A tryptophan set in a helix marked out the binding site on the target, a Sel1 repeat family protein from Prevotellaceae. Around it lay a mostly helical surface of hydrophobic and charged side chains, against which a nanobody was edited. All structures and binding effects described here were predicted by computation, and none was measured.

Target sequence: MKNLWRTFFGFSDNGADETFAQALERAKHLLEINNYEDACRVLKYAEKYGNAEGMYQYGWCCWRGTGVVEDAVKAVRLWQKAASMGYQPAIRRCESIKDFIASIQ

Starting nanobody: EVQLVESGGGLVQPGGSLRLSCAASDYTSDILYTGWYRQAPGKGREFVAAILSDGSLRYADSVKGRFTISRDNSKNTVYLQMNSLRAEDTAVYYCAALLRYDIDPFYWGQGTQVTVSS

A model of the two together, with the target as the first chain:
């Protein structure tokens, strides 16, 4: 398990094992330059690593269908989990779309 | 930004039918979700029916089997066919939309009155 990250995400510039937090910063940059496919290769593991910011970002990818197939219900699930962990942007998103969330329960 | 305009409301007898329309401004495939909601006097807003961009449909239990939601993409319009109307269906009906790329909250129409009375 420890080196599984290297198989999927690569290494830091100095050769040390990359943490999920470091990979997330690269993924956010990849999103900024519209490289959704490479960003989502990292972001899809956010839930496994318990990273609320990563889940929030991956939720947007699912909502928009960027780098993954569009899935609005999955996006909400990810945002709700990130919100349950106290991540403020996810809390605000869930509040702003509460009527949508009600429609899919 | 999108504007939603509801139409098709009116007065109808119990057992009657109405078709509501929700027309979006000159706005295309960026709508991910169109939902119908209703609010009766003195009550909270409640969900009625919805259509998502992937074609999936949702209905509240109280309207299932009586109401049908559909979409005409060529007209940017979502319809709510309401059959077997009952007095308890009396409400202002609102359409609402969520967009794919916009992080803003729901866009809401102004509402159309549906009154079911003998």
């Amino acid at each position: 398990m420890k080196n599984l990250w290297r198989t999927f995400f690569g290494f830091s510039d100095n050769g040390a094992d990359e943490t999920f937090a470091q990979a997330l910063e690269r993924a956010k940059h990849l999103l900024e330059i519209n490289n959704y496919e490479d960003a989502c290769r990292v972001l899809k593991y956010a839930e496994k690593y318990g990273n609320a910011e990563g889940m929030y970002q991956y939720g947007w990818c699912c909502w928009r269908g960027t780098g993954v197939v569009e899935d609005a219900v999955k996006a909400v699930r990810l945002w709700q989990k990130a919100a349950s962990m106290g991540y403020q942007p996810a809390i605000r998103r869930c509040e702003s779309i509460k009527d949508f969330i009600a429609s899919i329960q | 930004e999108v504007q939603l305009v509801e139409s098709g409301g009116g007065l109808v007898q119990p057992g009657g039918s109405l078709r509501l329309s929700c027309a979006a401004s000159d706005y295309t495939s960026d709508i991910l979700y169109t939902g119908w909601y209703r609010q009766a006097p003195g009550k909270g807003r409640e969900f009625v029916a919805a259509i998502l961009s992937d074609g999936s449909l949702r209905y509240a239990d109280s309207v299932k089997g009586r109401f049908t939601i559909s979409r005409d993409n060529s007209k940017n319009t979502v319809y709510l066919q309401m059959n077997s109307l009952r007095a308890e269906d009396t409400a202002v009906y609102y359409c609402a939309a969520l967009l794919r790329y916009d992080i803003d909250p729901f866009y809401w129409g102004q509402g159309t009155q549906v009154t079911v009375s003998s």

Residues are numbered sequentially along each chain, without an antibody numbering scheme. In the starting model, binder residues L32, L98, L99 and R100 gathered around that tryptophan, the target's W63, while binder Y33, L98 and F106 lay against target F100. Each variant was built on the best design so far, the current lead, and compared with it.

## Variant 1: R100Q

The R100Q variant showed far poorer predicted binding. In the binder's CDR3, R100 had rested against target R64, formed a salt bridge with E70 and hydrogen-bonded through its backbone to W63. With glutamine there, the complex could not be modelled with confidence. The lost positive charge was a plausible cause, since a neutral amide cannot form an ion pair with glutamate.

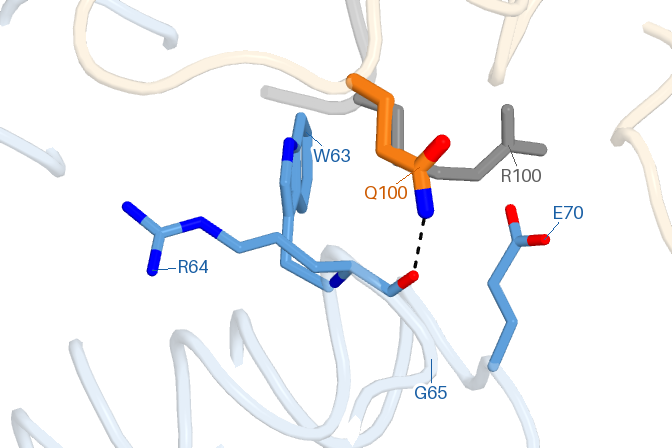
R100Q near target W63, R64 and E70, with the old side chain in gray, the new one in orange and target residues in blue. In every panel, a dashed line is a polar contact in that particular model; only those that persist from model to model count as bonds in the text.

## Variant 2: I103P+P105S

The I103P+P105S variant was predicted to bind the target better, and became the current lead. In CDR3, P103 kept the isoleucine's contact with target W60 and added a backbone hydrogen bond to R93. S105 lacked the proline's steady contact with target S96, and binder Y101 lost its backbone bond to R64. Relocating a proline, which restricts the backbone, may have reshaped the loop favorably, although neither edit was tested alone.

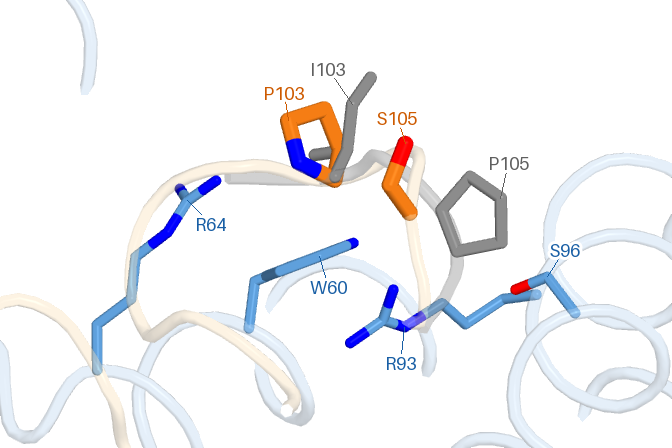
I103P+P105S beside target W60, R93 and S96.

## Variant 3: Y33S

For Y33S, the computed verdict was worse binding. The CDR1 tyrosine had lain against target F100 and S103 and hydrogen-bonded to the latter, whereas serine touched only F100. Binder L32 gained contacts with target A72 and F100, but these evidently did not compensate. Serine retains a hydroxyl, yet was presumably too short to deliver it to target S103.

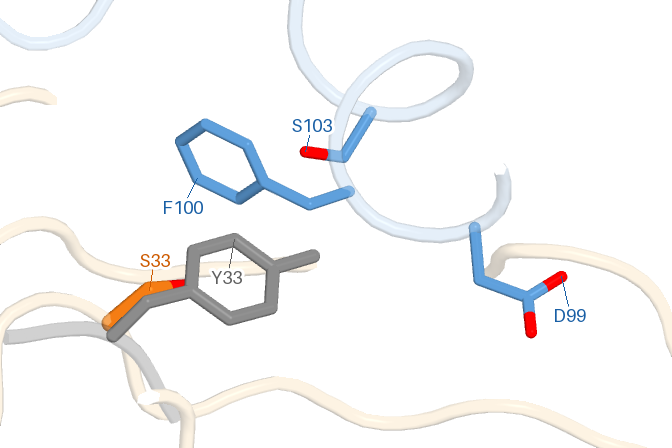
Y33S near target D99, F100 and S103.

## Variant 4: D30N

With D30N in place, the binder was predicted to outperform the current lead, and the edit was carried forward. Neither residue at this CDR1 position touched the target steadily. In CDR3, the backbone hydrogen bond to target R93 passed from P103 to D104, and P103 left target W60. These contacts did not explain the gain, which may have been an indirect effect of removing a negative charge.

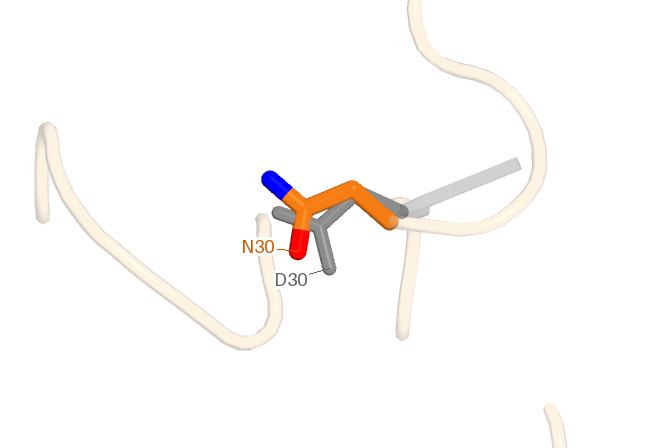
D30N, with no target residue close enough to be drawn.

## Variant 5: Y33F

The Y33F variant showed weaker binding in the model. Phenylalanine still covered target F100 and S103 but, lacking a hydroxyl, made no hydrogen bond to the serine. Binder P103 regained target W60 and R93, while D104 lost its backbone bonds to R93 and S96, and F106 lost I97. Together with Y33S, this suggested that the position needed both the ring and its polar tip.

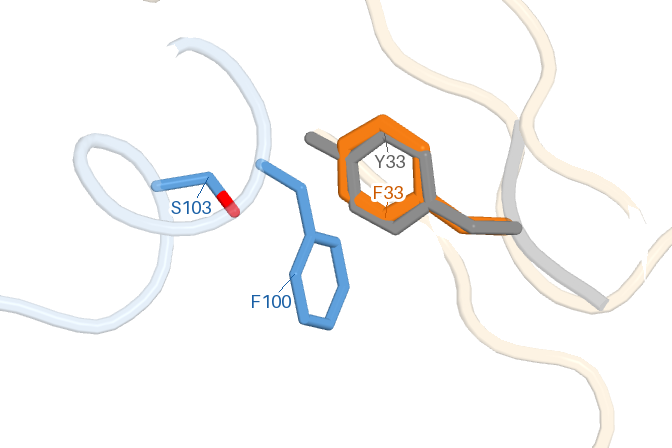
Y33F against target F100 and S103.

## Variant 6: Y101D

The Y101D variant was expected to bind far less well. The CDR3 tyrosine had lain against target R64, and aspartate formed a salt bridge with that arginine instead. Meanwhile, the backbone bond from binder R100, which in the current lead went to R64, shifted to W63, and binder D104 lost its bonds to R93 and S96. An exposed ion pair, competing with water, was apparently a poor substitute for a broad ring against the arginine.

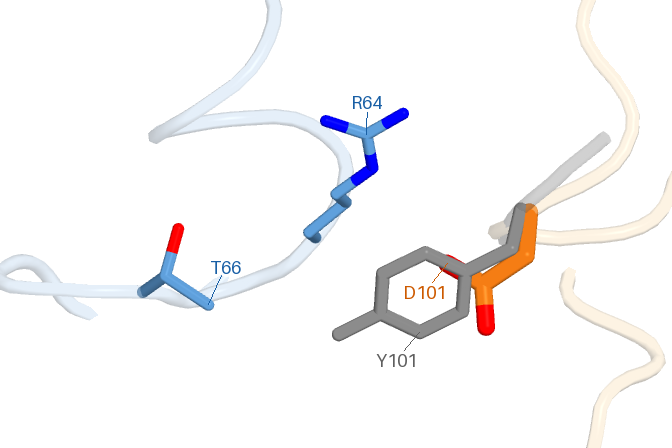
Y101D beside target R64 and T66.

## Variant 7: D104W

The prediction for D104W was a loss of binding strength. This CDR3 aspartate had touched target W60 and made backbone hydrogen bonds to R93 and S96. Tryptophan made no steady contact, although binder S105 came to rest on target S96. The bulky indole probably disturbed the loop shape on which those backbone bonds depended.

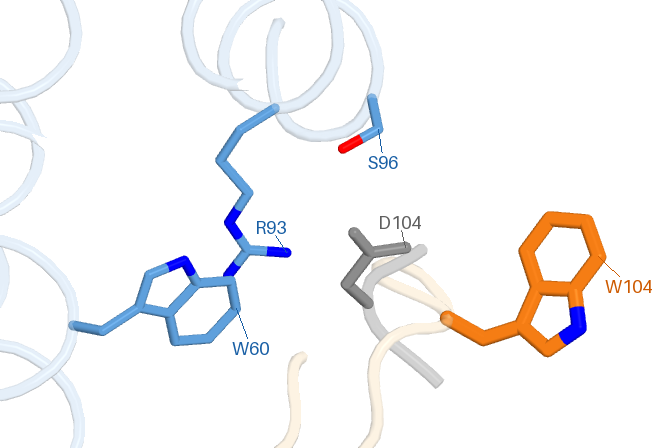
D104W near target W60, R93 and S96.

## Variant 8: Y101I

Carrying Y101I, the modelled binder fell short of the current lead. Isoleucine only grazed target R64, and the neighboring binder R100 lost its backbone bond to that residue. Hydrophobicity alone thus seemed insufficient, as a branched aliphatic side chain offers no flat aromatic face to an arginine.

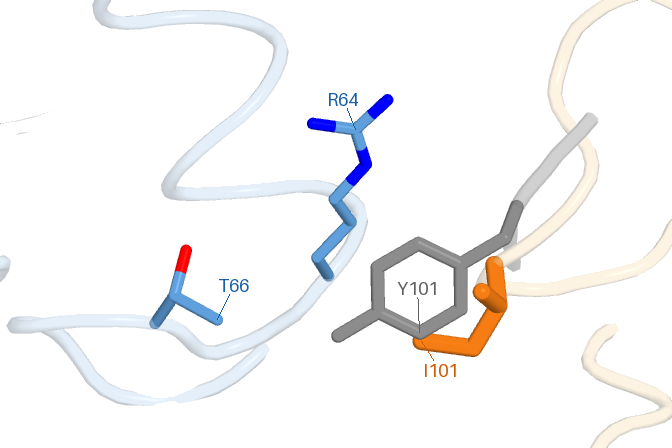
Y101I beside target R64 and T66.

## Variant 9: L32I+Y101K

The L32I+Y101K variant showed a large drop in predicted binding. In CDR1, I32 kept the contact with target W63 and also reached E70 and A72. K101, however, had no steady contact, and the binder lost both the R100 backbone bond to target R64 and the salt bridge from framework R45 to target D99. Repulsion between the lysine and R64 may have contributed, but the two edits were not separated.

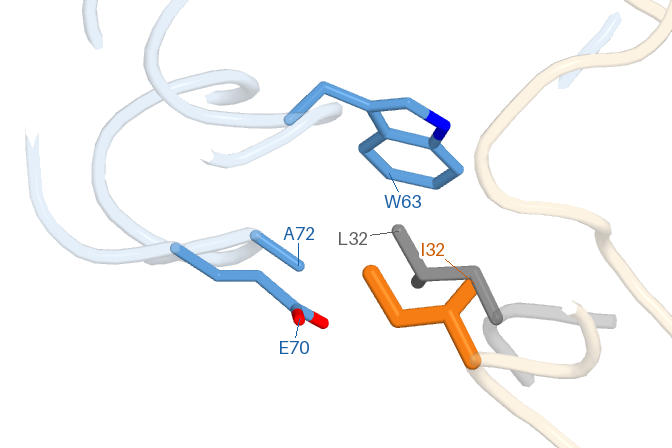
L32I among target W63, E70 and A72.

## Variant 10: L98F+L99I

The L98F+L99I variant was computed to bind much more weakly. In CDR3, F98 touched the same target residues as the leucine had, W63, I97 and F100, while I99 lost the backbone bond to W63. Three further binder contacts disappeared: R100's backbone bond to R64, D104's to S96, and F106's packing against I97. Either the larger ring or the branching close to the backbone could have displaced the loop.

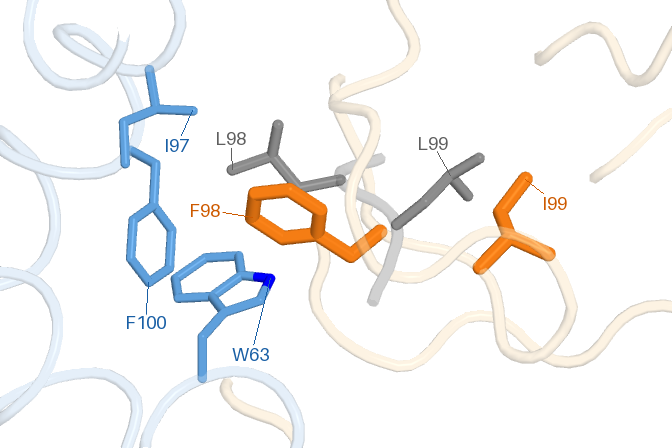
L98F+L99I against target W63, I97 and F100.

## Variant 11: L32A+Y101H

For L32A+Y101H, the model indicated poorer binding. Binder A32 still touched target W63, and H101 still lay against R64, so the pattern of contacts gave no explanation. Both replacements were smaller and might have covered their partners less fully, though the loss could not be assigned to either.

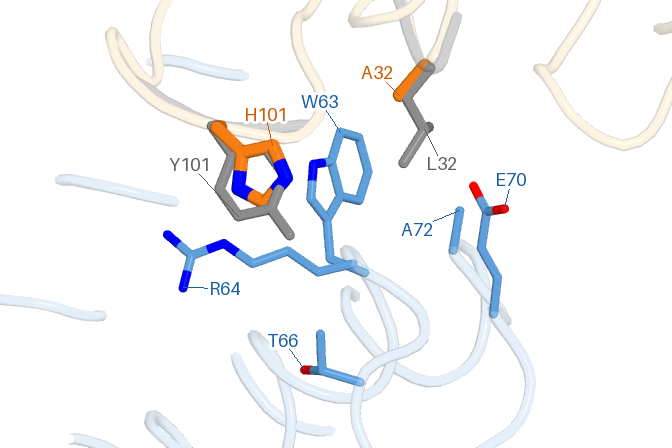
L32A+Y101H near target W63, R64, E70 and A72.

## Variant 12: Y33S

With Y33S introduced again, now alongside D30N, the binder was predicted to fall far behind the current lead. Where tyrosine had covered target F100 and bonded to S103, serine left no reliable model of the complex. The direction agreed with the earlier Y33S variant, and the larger loss suggested that the cost of an edit depended on its background.

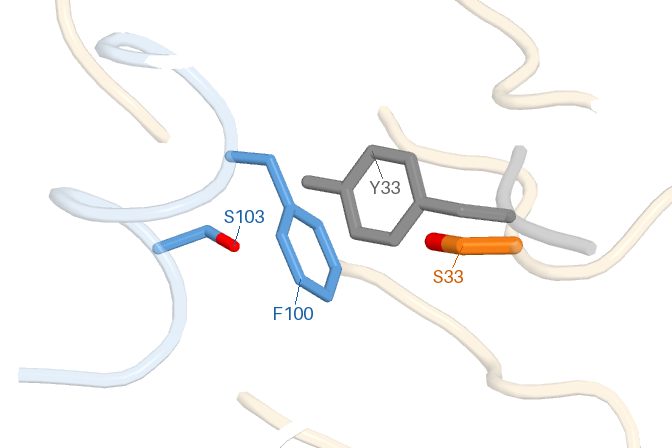
Y33S beside target F100 and S103.

## Variant 13: Y101F

The Y101F variant showed essentially unchanged predicted binding, and the current lead was retained. Phenylalanine lay against target R64 just as tyrosine had. The hydroxyl therefore appeared dispensable here, in contrast to binder position 33. Across the edits at 101, a six-membered aromatic ring seemed to matter most, consistent with a cation–π interaction with the arginine.

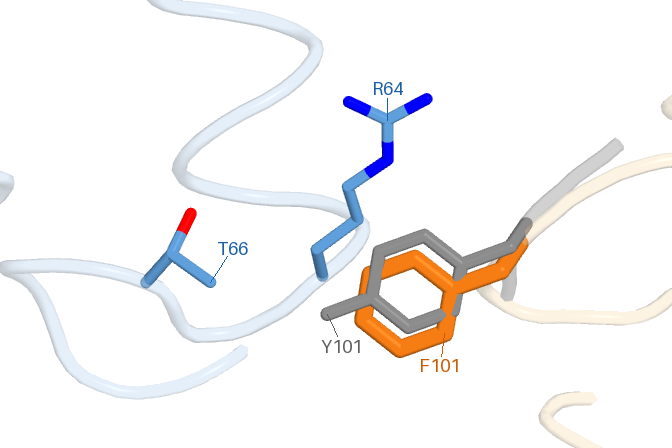
Y101F beside target R64 and T66.

## Variant 14: S53Q+L98V

The S53Q+L98V variant bound far worse, according to the prediction. In CDR2, S53 had hydrogen-bonded to target E70, while binder L98 had sat among W63, I97 and F100. No trustworthy arrangement emerged for the variant. Glutamine may have been too long for the polar contact, or valine too short for the hydrophobic patch, but the paired edits left this open.

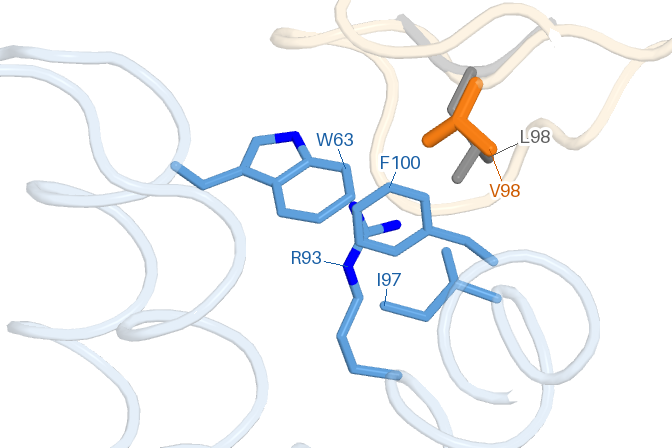
L98V near target W63, I97 and F100.

## Variant 15: R58K+S105N

The computed outcome for R58K+S105N was weaker binding. In CDR2, R58 had lain against target I104 and hydrogen-bonded to its backbone, whereas lysine merely brushed target S103. N105 lost the serine's marginal contact with target S96, and binder R100 lost its backbone bond to R64. Keeping the charge at 58 did not keep the contacts, perhaps because lysine lacks arginine's planar head, although S105N may have shared in the loss.

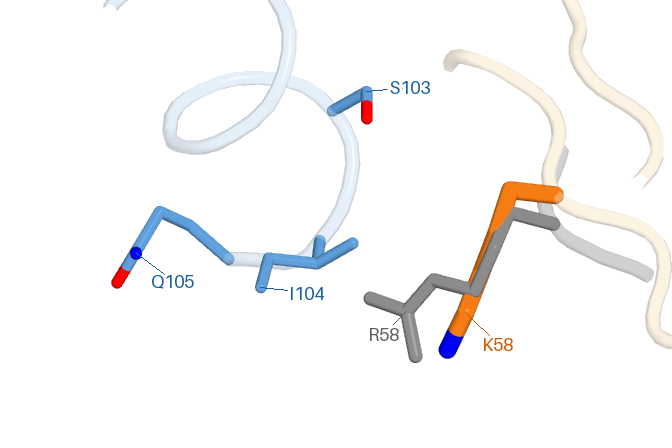
R58K near target S103, I104 and Q105.

## Variant 16: L99K+F106E

With L99K+F106E in place, the binder was expected to be far weaker than the current lead, and its placement on the target became uncertain. In CDR3, L99 had made a backbone bond to target W63, and F106 had covered I97, D99 and F100. Glutamate would bring a negative charge to a largely hydrophobic patch beside an aspartate, a likely penalty, though the lysine's effect was not isolated.

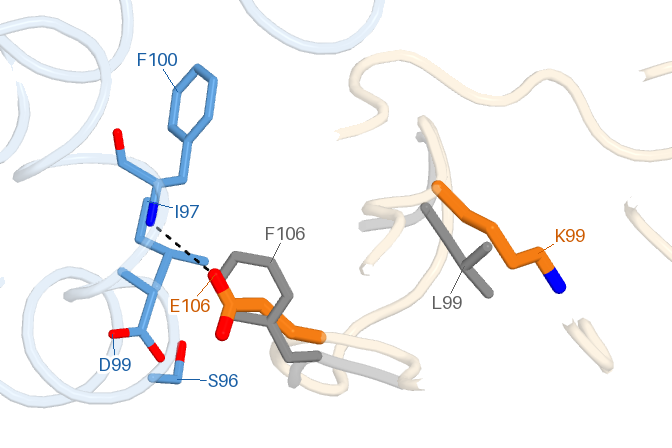
L99K+F106E with target S96, I97, D99 and F100.

## Variant 17: R100L+D104M

The R100L+D104M variant showed much poorer computed binding and yielded no dependable structure of the complex. Binder R100 had engaged target R64 and E70, and D104 had engaged W60, R93 and S96. Both charged residues were replaced by hydrophobic ones. As edits at each position had already lowered predicted binding on their own, either could have been responsible.

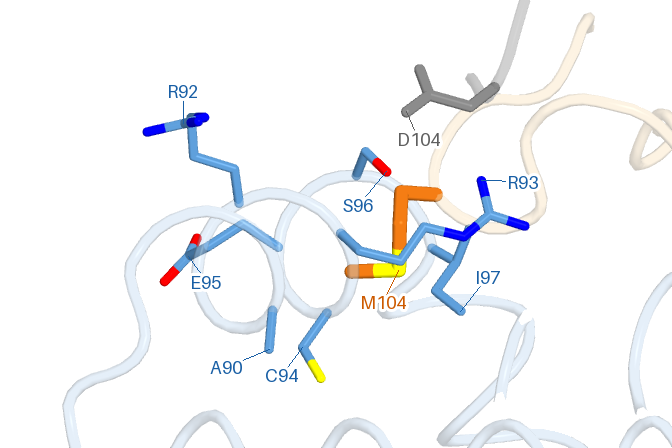
D104M near target R93, S96 and I97, with the variant laid onto the earlier design's pose.

## Variant 18: L32V+R58Y

The L32V+R58Y variant was predicted to bind the target far better, and both edits were kept. Binder V32 preserved the contact with target W63. Y58 lay against target I104 without the arginine's hydrogen bond, and framework W108 lost its contact with target D99. An aromatic ring may have suited the isoleucine better than a charged side chain did, but no added contact accounted for the gain, and neither edit could be credited alone.

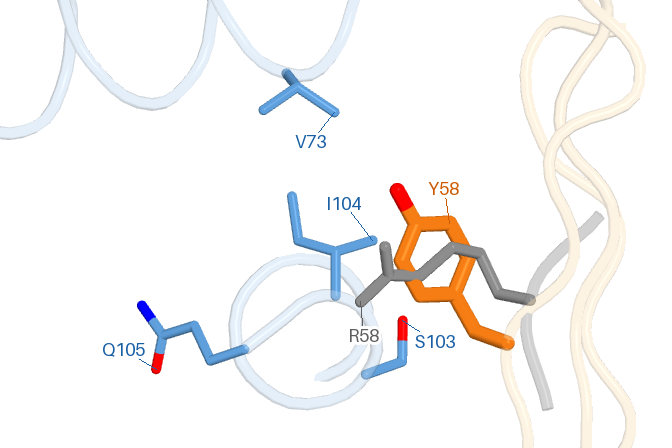
R58Y beside target V73, S103, I104 and Q105.

## The final design and its site

The best design overall carried D30N+L32V+R58Y+I103P+P105S. It was predicted to bind far better than the starting nanobody, and its interface was modelled with confidence.

Final nanobody: EVQLVESGGGLVQPGGSLRLSCAASDYTSNIVYTGWYRQAPGKGREFVAAILSDGSLYYADSVKGRFTISRDNSKNTVYLQMNSLRAEDTAVYYCAALLRYDPDSFYWGQGTQVTVSS

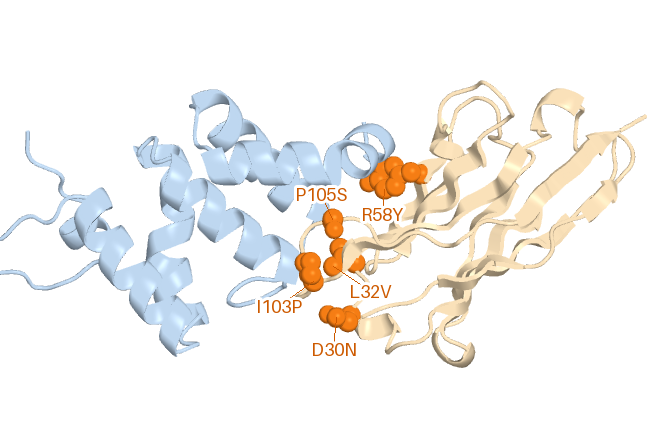
The whole final complex, with the target in pale blue, the binder in pale orange and the side chains that differ from the start as orange spheres.

The predictions favored a hydrophobic core over target W63, I97 and F100, supplied by binder V32, L52, L98 and F106, with tyrosine at 33 both covering F100 and bonding to target S103. Beside this core, they favored arginine at binder 100 to pair with target E70, and tyrosine or phenylalanine at 101 against R64. The best model also retained binder S53 bonded to E70 and framework Y37 bonded to the backbone of D99, and placed Y58 against target I104, although preferences supported only by paired edits remained tentative.

The favored CDR3, containing P103, D104 and S105, laid its backbone against target W63, R64, R93 and S96, and many weaker variants lost some of these hydrogen bonds. The predictions argued against shortening binder Y33 or removing its hydroxyl, neutralizing R100, placing charged or aliphatic side chains at 101, and adding bulk at 104. Less certainly, they also argued against resizing L98 or introducing charge at 106.